# An antibody against a Marinomonas DUF4250 protein

The binder, an antibody Fv, covers a largely helical surface of a DUF4250 domain-containing protein from Marinomonas, along with neighboring loops and strands. All structures and binding effects here are a prediction model's estimates, and none has been measured.

Target: MNLNNQNIASMDINMLFSIINLKLRNDFSSLSSLCASFEIDEQRLIERLKSGGFHFETKENQFKRDSL

Starting design: VH: QVQLLESGGKLVKPGGSLRLSCAASGFTFSDYVMIWIRQAPGKGLEWISYIQKVNDAAIYADSLMGRFTISRDNAKNSLYLQMNSLRTEDTAVYYCARADLVIIGGVPFEVPFAHWGQGTLVTVSS VL: DIVMTQSPLSLPVTPGEPASISCRSSQSLLLFDGQYSLEWYLQKPGQSPQLLIYLASYRASGVPDRFSGSGSGTDFTLKISRVEAEDAGVYYCMQDNFESITFGGGTKVEIK

In silico complex, binder last:
């Protein structure tokens, strides 16, 4: 799987959400460590997922859907 | 071979607390995401919680309202579920499960509930 | 949450005949690279559930060839080409969208 700055800009938002959460659930203890490993701009990833209605929850180490 | 054995289920009164255990063997416990699921008598399956393998962060079904806590002890190959403020609707068989990663075309995917324990019955009744 | 709807609720089957179970989701289950986040489980009487099919169409280890899964998007099917007595039980579909995990209501397969 190729996660990079180009993928996170263009991938379907629900697919991006699921792939990132899969990796956090299994491989990375933090969003910053995931981003460092794939050489991804952390702020860009956060903003992309925010556009889809998702925010990062540090306590759960996961992106979560925004509440209404 | 993978074995999961739940224990600790018993009769408790509403408002009480109970801790369930799941003893794991036949695999490297710390390498896996672990999950609790329950099934009320005569009803379907309901996910409770999973615990991540890297930092022990946990996710819970919203319906539990913060009453349950999942934890793991990798040194003891054990998964736990602490249940507080128990209600009659919490009466169920509680299962632990292991999620597996599978590789398809070089891409990892996760299959939750790939292996299930035998279950332990919790009865909440006056 | 994604709602998973199974049909039929009860399916009596004569041994040796085919069976087909439907599962529909309220949202697409499509994952990266074209896989679908859809699993099938069988709970035989008095037993814990067991995995039959993962990612809509892959048979789990030890599951006989008579079981097959198919579907895409929101519409999925489990088929048993020739039902045997040991296939009796409740079949559940399930999805994991990495937000929450939800199950279908179950389909009880009975051998007549």
């Amino acid at each position: 799987m190729n996660l990079n700055n180009q993928n996170i800009a263009s991938m379907d938002i629900n697919m991006l959400f699921s792939i990132i959460n899969l990796k956090l659930r299994n491989d990375f203890s933090s969003l910053s460590s995931l981003c460092a490993s794939f050489e991804i701009d952390e702020q860009r990833l956060i903003e992309r997922l925010k556009s889809g209605g998702f925010h990062f929850e540090t306590k759960e180490n996961q992106f979560k859907r925004d509440s209404l | 071979q993978v074995q999961l054995l739940e224990s600790g289920g018993k009769l408790v009164k509403p408002g009480g607390s109970l801790r369930l255990s799941c003893a794991a063997s036949g695999f490297t416990f710390s390498d896996y995401v672990m999950i609790w699921i329950r099934q009320a008598p005569g009803k379907g399956l309901e996910w409770i919680s999973y615990i991540q393998k890297v930092n022990d962060a946990a996710i819970y079904a919203d319906s539990l309202m913060g009453r349950f806590t999942i934890s793991r002890d990798n040194a003891k190959n054990s998964l736990y579920l602490q249940m507080n403020s128990l209600r009659t609707e919490d009466t169920a068989v509680y299962y632990c499960a292991r999620a597996d990663l599978v590789i398809i075309g070089g891409v990892p995917f996760e299959v939750p509930f790939a292996h299930w324990g035998q279950g332990t019955l919790v009865t909440v009744s006056s | 949450d994604i709602v998973m709807t199974q049909s039929p609720l009860s399916l009596p089957v004569t041994p040796g005949e085919p069976a087909s179970i439907s599962c529909r989701s309220s949202q697409s289950l499509l994952l990266f690279d074209g896989q679908y986040s859809l699993e099938w489980y069988l709970q035989k009487p008095g037993q814990s559930p067991q995995l039959l099919i993962y990612l809509a169409s892959y048979r789990a280890s030890g599951v006989p060839d008579r079981f097959s899964g198919s579907g895409s998007g929101t519409d999925f099917t489990l088929k048993i080409s020739r039902v045997e007595a040991e296939d009796a039980g409740v079949y559940y579909c399930m999805q994991d969208n990495f937000e929450s995990i939800t199950f279908g209501g179950g389909t009880k397969v009975e051998i007549k």

H: and L: mark the binder's heavy and light chains, each numbered sequentially; unprefixed residues belong to the target. Each candidate is compared with the template, the best design so far.

## H:Q52Y + H:V54I + H:E110G

H:Gln52 hydrogen-bonds to Glu60 and Asn61, H:Val54 lies along Asn26 through Ser29, and H:Glu110 salt-bridges Arg25. What does replacing them do?

Result: The modelled interaction gets much weaker, with no reliable pose. Losing the charge opposite Arg25 is one plausible cause.

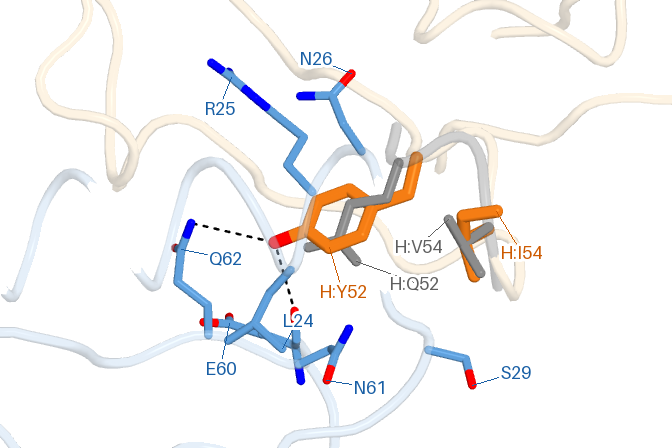
H:Q52Y + H:V54I near Arg25, Asn26 and Glu60, with old side chains gray, new ones orange and target residues blue. In every panel, a dashed line is a polar contact in that particular model; the text follows the consensus of the predictions, so the two can differ.

## H:Y50R + H:E110G

H:Tyr50 rests against Arg25 and hydrogen-bonds to Gln62, while H:Glu110 pairs with Arg25. How do arginine and glycine compare?

Result: This candidate comes out far behind in the prediction and cannot be placed confidently. Adding positive charge while removing negative charge probably repels Arg25.

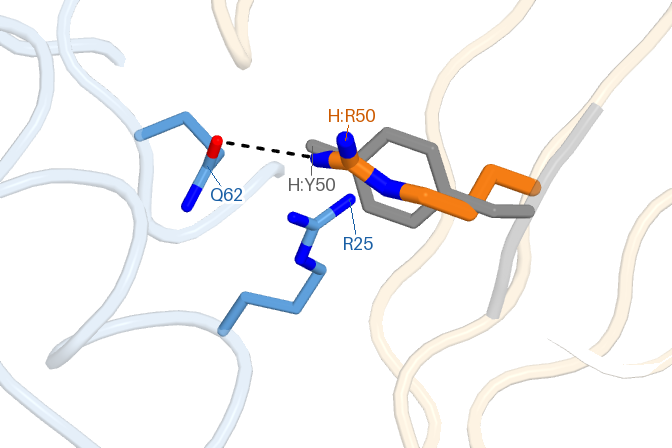
H:Y50R beside Arg25 and Gln62.

## H:F109Y + H:V111Q

Neither H:Phe109 nor H:Val111, in CDR-H3, touches the target consistently. Does making them more polar matter?

Result: The pair is predicted to weaken binding. Neither new residue makes steady contact, and H:Tyr50 gains a hydrogen bond to Arg25, so the contacts leave the decline unexplained.

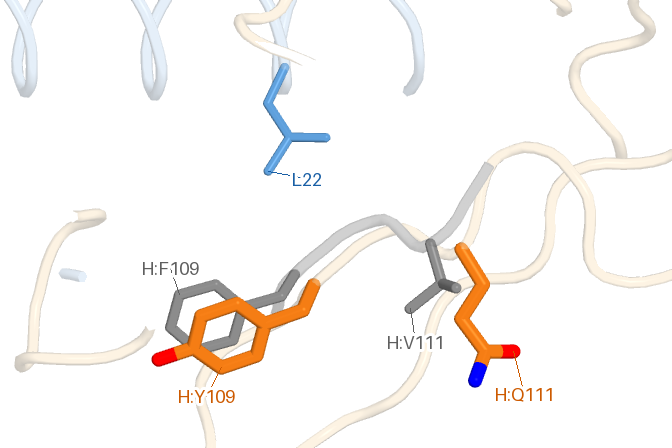
H:F109Y + H:V111Q with Leu22.

## H:V33N + L:F98W

H:Val33 touches Arg25, and L:Phe98 lies against Ser18, Leu22 and Arg25. What follows from an amide and a larger ring?

Result: Predicted binding is much weaker, and the pose is uncertain. Tryptophan may crowd the helix, or asparagine may suit Arg25's hydrocarbon stem poorly.

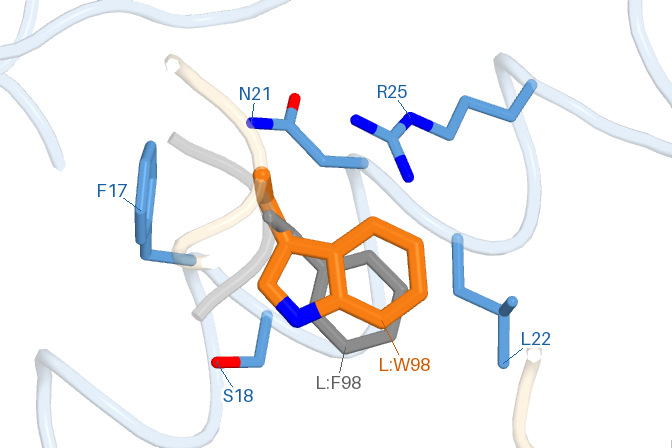
L:F98W beside Ser18, Leu22 and Arg25.

## H:Y50D + L:N97D

H:Tyr50 contacts Arg25 and Gln62; L:Asn97 grazes Phe17 and Ser18. What do added negative charges bring?

Result: The prediction is about level, and the template stays. H:Asp50 salt-bridges Arg25 and L:Asp97 salt-bridges Arg65. However, Arg25 loses H:Val33 and its bridge to L:Asp96, and L:Phe98 loses its backbone bond to Asn21. Gains and losses seem to cancel.

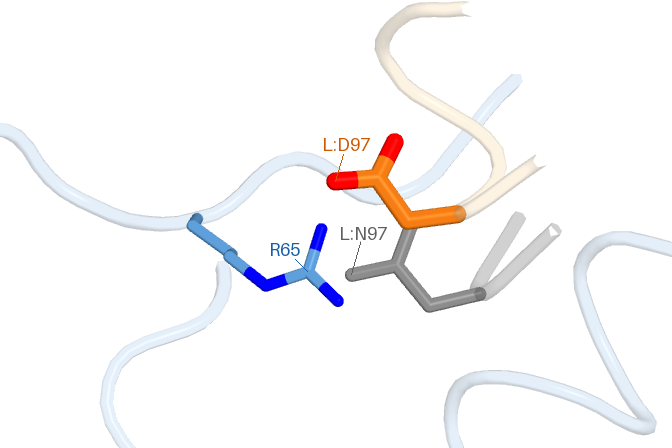
L:N97D beside Arg65.

## H:I59N + L:F98L

H:Ile59 sits against Glu60 and Gln62, and L:Phe98 spans Ser18, Leu22 and Arg25. How do asparagine and leucine fare?

Result: The candidate is predicted to bind more weakly. H:Asn59 only skims the target, and L:Leu98 misses Arg25. Reduced packing probably outweighs new contacts from H:Tyr50, H:Gln52 and H:Lys53.

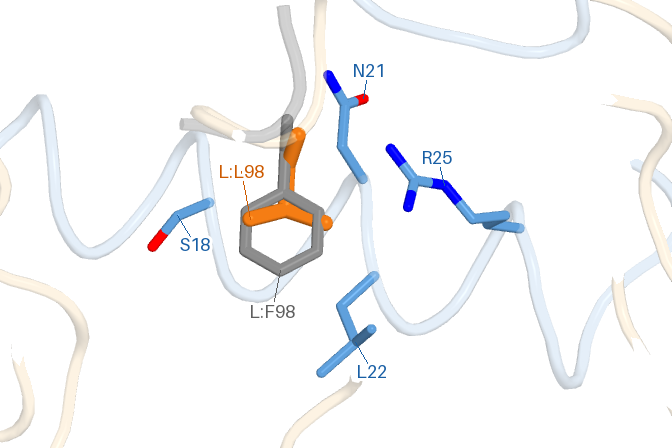
L:F98L near Ser18, Asn21, Leu22 and Arg25.

## H:V33P + H:E110H + L:D96V

H:Val33 touches Arg25, which forms salt bridges with H:Glu110 and L:Asp96. What happens when all of them change?

Result: The modelled interaction gets far weaker, without a dependable pose. Arg25 is left without its acidic partners, a likely cause, though proline could also distort CDR-H1.

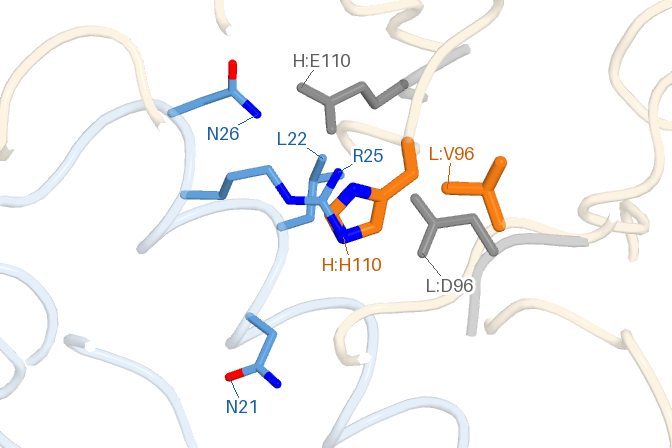
H:E110H + L:D96V laid onto the template's pose, near Leu22, Arg25 and Asn26.

## H:K53R + L:F32Y + L:D96V

H:Lys53 contacts Asn26, L:Phe32 contacts Met1 and Ile19, and L:Asp96 pairs with Arg25. Where does this combination land?

Result: It falls far behind in the prediction, with no trustworthy placement. The other replacements are conservative, so suspicion falls on removing the aspartate.

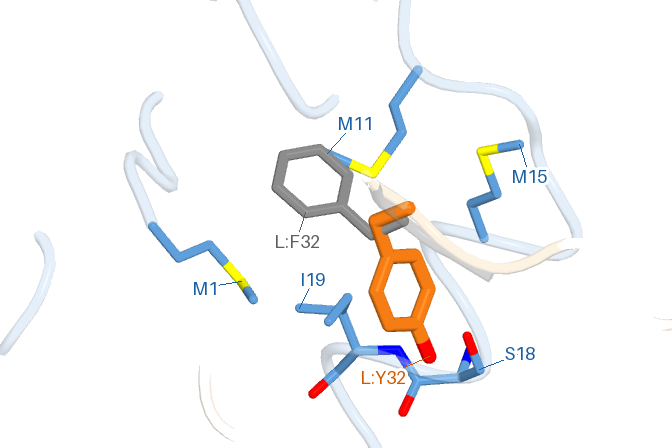
L:F32Y laid onto the template's pose, near Met1, Met15 and Ile19.

## H:A57N + L:D33G

H:Ala57 touches Glu60, while L:Asp33 has no lasting target contact. What do asparagine and glycine change?

Result: The pair is predicted to strengthen binding, and this candidate becomes the template. H:Asn57 keeps the Glu60 contact and hydrogen-bonds to the Lys59 backbone, beyond alanine's reach. H:Tyr50 gains a bond to Arg25, and H:Pro108 meets Leu22. L:Gly33 makes no steady contact but might help by relaxing its loop.

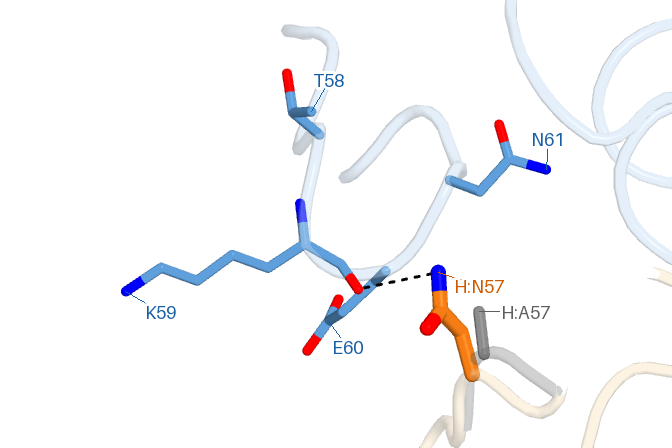
H:A57N beside Lys59 and Glu60.

## H:V33P + H:A99G + H:I103V

H:Val33 contacts Arg25; H:Ala99 and H:Ile103 have no regular target partners. What do proline and smaller CDR-H3 residues do?

Result: Much weaker binding is predicted. H:Pro33 leaves Arg25 and just brushes Asn26. Although L:Glu99 gains a bond to Arg65, H:Tyr50 loses Gln62, H:Leu101 loses Asn26, and H:Glu110 no longer nestles against Arg25. The heavy-chain loops may have shifted.

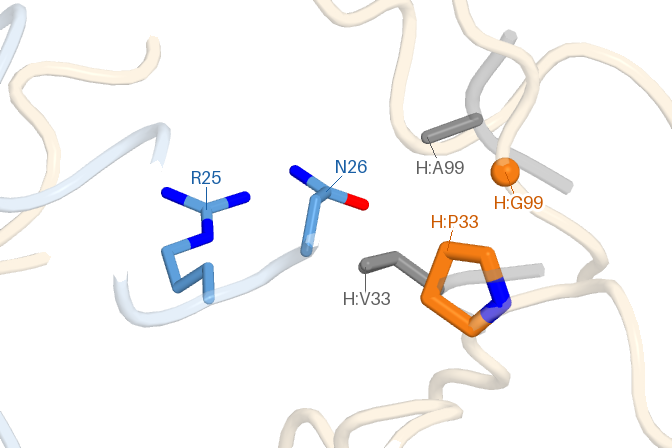
H:V33P + H:A99G near Arg25 and Asn26.

## H:K53S + H:I59K

In the current template, H:Lys53 hydrogen-bonds to Asn26 and the Arg25 backbone, and H:Ile59 contacts Glu60 and Gln62. How do serine and lysine perform?

Result: The modelled interaction is far weaker and its geometry unclear. Serine is probably too short to preserve the Asn26 contacts, and any attraction between H:Lys59 and Glu60 does not compensate.

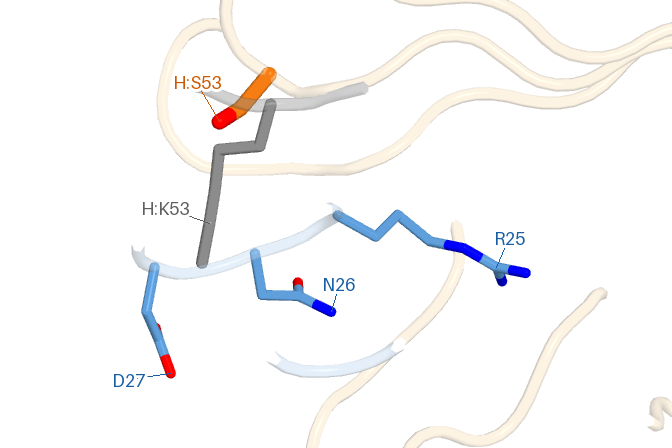
H:K53S laid onto the template's pose, near Arg25, Asn26 and Asp27.

## H:N55T + L:L30R

H:Asn55 hydrogen-bonds to the Ser29 backbone, and L:Leu30 rests on Met15. What is the effect of threonine and arginine?

Result: The candidate comes out behind in the prediction. H:Thr55 touches Ser29 without the hydrogen bond, and L:Arg30 still contacts Met15. The missing bond or the charge beside methionine could be responsible.

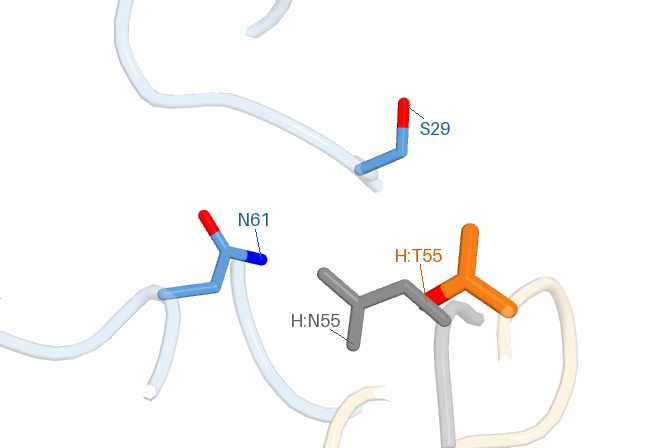
H:N55T near Ser29 and Asn61.

## H:V33M + L:L30N + L:N97L

H:Val33 contacts Arg25, L:Leu30 contacts Met15, and L:Asn97 now makes a backbone hydrogen bond with Ser18. How does rearranging size and polarity here turn out?

Result: It is predicted to weaken binding greatly, and no clear pose emerges. Methionine might crowd Arg25, and asparagine offers Met15 less nonpolar surface, but the effects cannot be separated.

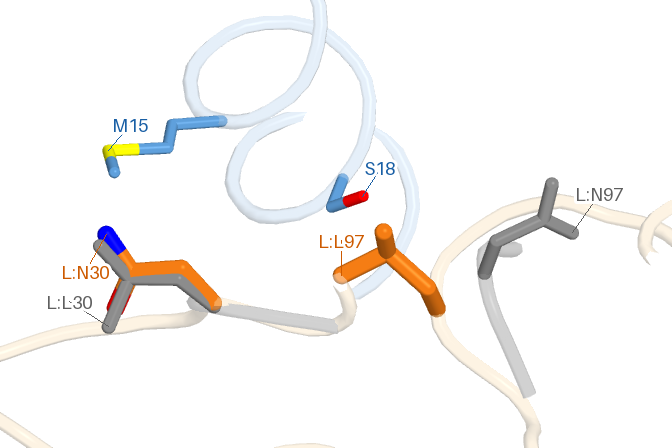
L:N97L + L:L30N laid onto the template's pose, near Met15 and Ser18.

## H:K53S + H:F109L + L:N97L

H:Lys53 engages Arg25 and Asn26, H:Phe109 grazes Leu22, and L:Asn97 bonds to Ser18. What does this mix yield?

Result: The prediction puts it far behind, with its placement unresolved. H:K53S and L:N97L each appeared in an earlier steep decline, making both suspects without isolating either.

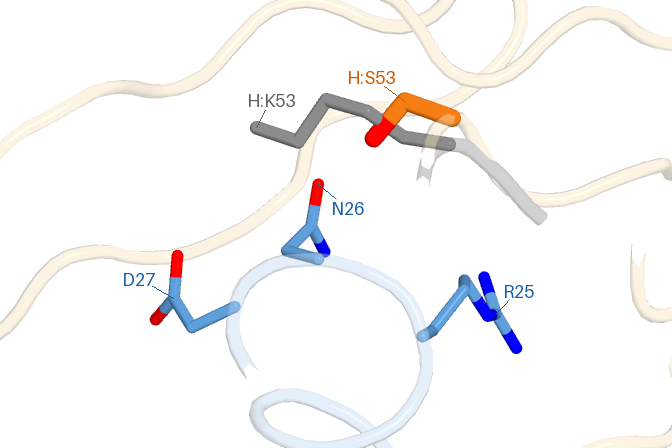
H:K53S laid onto the template's pose, beside Arg25, Asn26 and Asp27.

## H:V107Q + H:F109Y + L:L31M

H:Val107 has no steady contact, H:Phe109 skims Leu22, and L:Leu31 lightly touches Met15 and Ser18. What comes of replacing these peripheral residues?

Result: This candidate is predicted to bind more tightly and becomes the template. L:Met31 settles against Ser18, H:Gln107 brushes Met1, Ile19 and Lys23, and H:Tyr109 still skims Leu22. L:Phe32 gains Leu3, while H:Pro108 loses Leu22. Flexible methionine may fit the helix better, though no single replacement can be credited. H:F109Y also appeared in a losing pair, so its accompanying changes seem to matter.

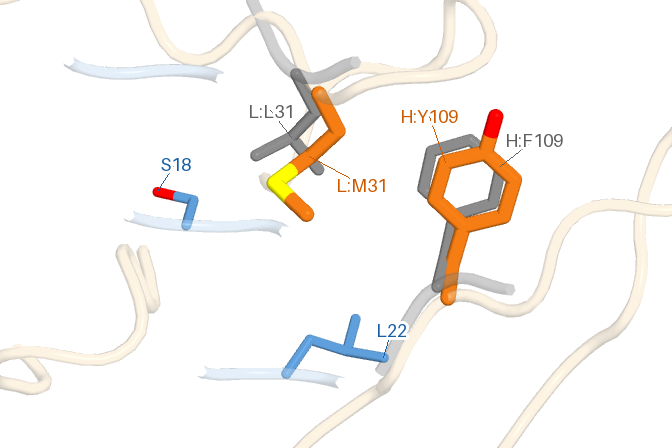
L:L31M + H:F109Y near Ser18 and Leu22.

## L:F32L + L:E99G

L:Phe32 now covers Met1, Leu3, Met11, Met15 and Ile19, while L:Glu99 touches Phe17 and salt-bridges Arg65. How do smaller residues compare?

Result: The modelled interaction gets weaker. L:Leu32 misses Leu3 and Met15, and L:Gly99 has no steady contact, although H:Pro108 regains Leu22. Both thinner hydrophobic coverage and the lost bridge probably contribute.

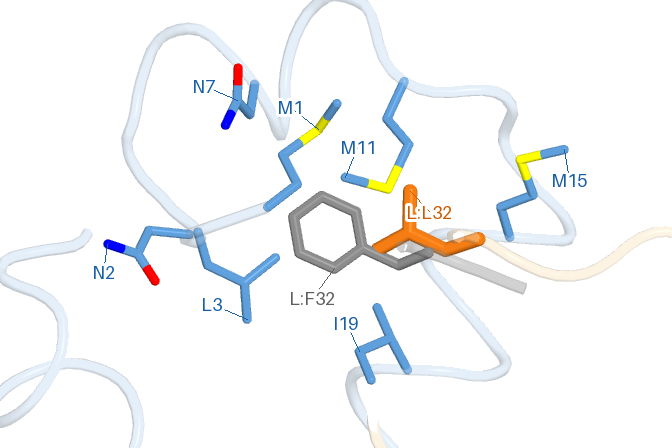
L:F32L among Met1, Leu3, Met11, Met15 and Ile19.

## H:V111Q + L:F32L + L:F98G

H:Val111 lacks a steady partner, L:Phe32 covers the patch around Met15, and L:Phe98 lies along Ser18, Asn21, Leu22 and Arg25. What does exchanging them do?

Result: The candidate is predicted to bind much more weakly. H:Gln111 hydrogen-bonds to Arg25 and Asn26, but L:Leu32 misses Leu3 and Ile19, and L:Gly98 keeps only the backbone bond to Asn21. The new bonds apparently cannot offset the lost aromatic packing.

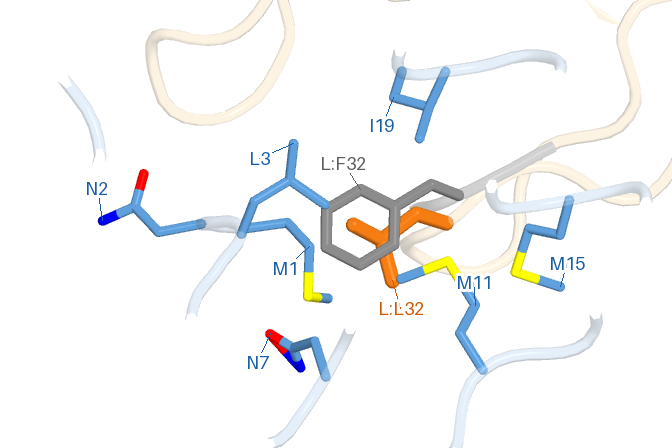
L:F32L near Met1, Leu3, Met15 and Ile19.

## What this target wants from a binder

The best design carries H:A57N + H:V107Q + H:F109Y + L:L31M + L:D33G. It comes out far ahead of the start in the prediction, with moderate confidence in its interface.

Final design: VH: QVQLLESGGKLVKPGGSLRLSCAASGFTFSDYVMIWIRQAPGKGLEWISYIQKVNDNAIYADSLMGRFTISRDNAKNSLYLQMNSLRTEDTAVYYCARADLVIIGGQPYEVPFAHWGQGTLVTVSS VL: DIVMTQSPLSLPVTPGEPASISCRSSQSLLMFGGQYSLEWYLQKPGQSPQLLIYLASYRASGVPDRFSGSGSGTDFTLKISRVEAEDAGVYYCMQDNFESITFGGGTKVEIK

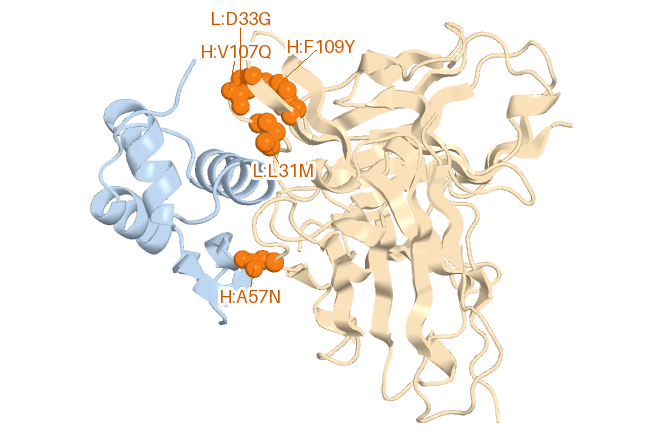
The final complex, with the target pale blue, the binder pale orange and side chains that differ from the start as orange spheres.

Because replacements always came in groups, preferences at single positions are inferences. The predictions favor surrounding Arg25 with acids at H:110 and L:96 and close packing from H:Val33, H:Tyr50 and L:Phe98. They also favor phenylalanine at L:32 over the hydrophobic patch around Met15, leucine at L:30, and an acid at L:99 facing Arg65.

In CDR-H2, the favored arrangement has H:Lys53 against Asn26, H:Asn55 bonding to Ser29, and H:Ile59 against Glu60 and Gln62. The predicted gains come from changes around the rim, including H:Asn57 and L:Met31, that preserve these central contacts.

The predictions argue against removing the acids around Arg25, replacing H:Val33, or shrinking the light-chain phenylalanines. An added salt bridge or hydrogen bond brings no predicted advantage in these candidates when established packing is lost alongside it.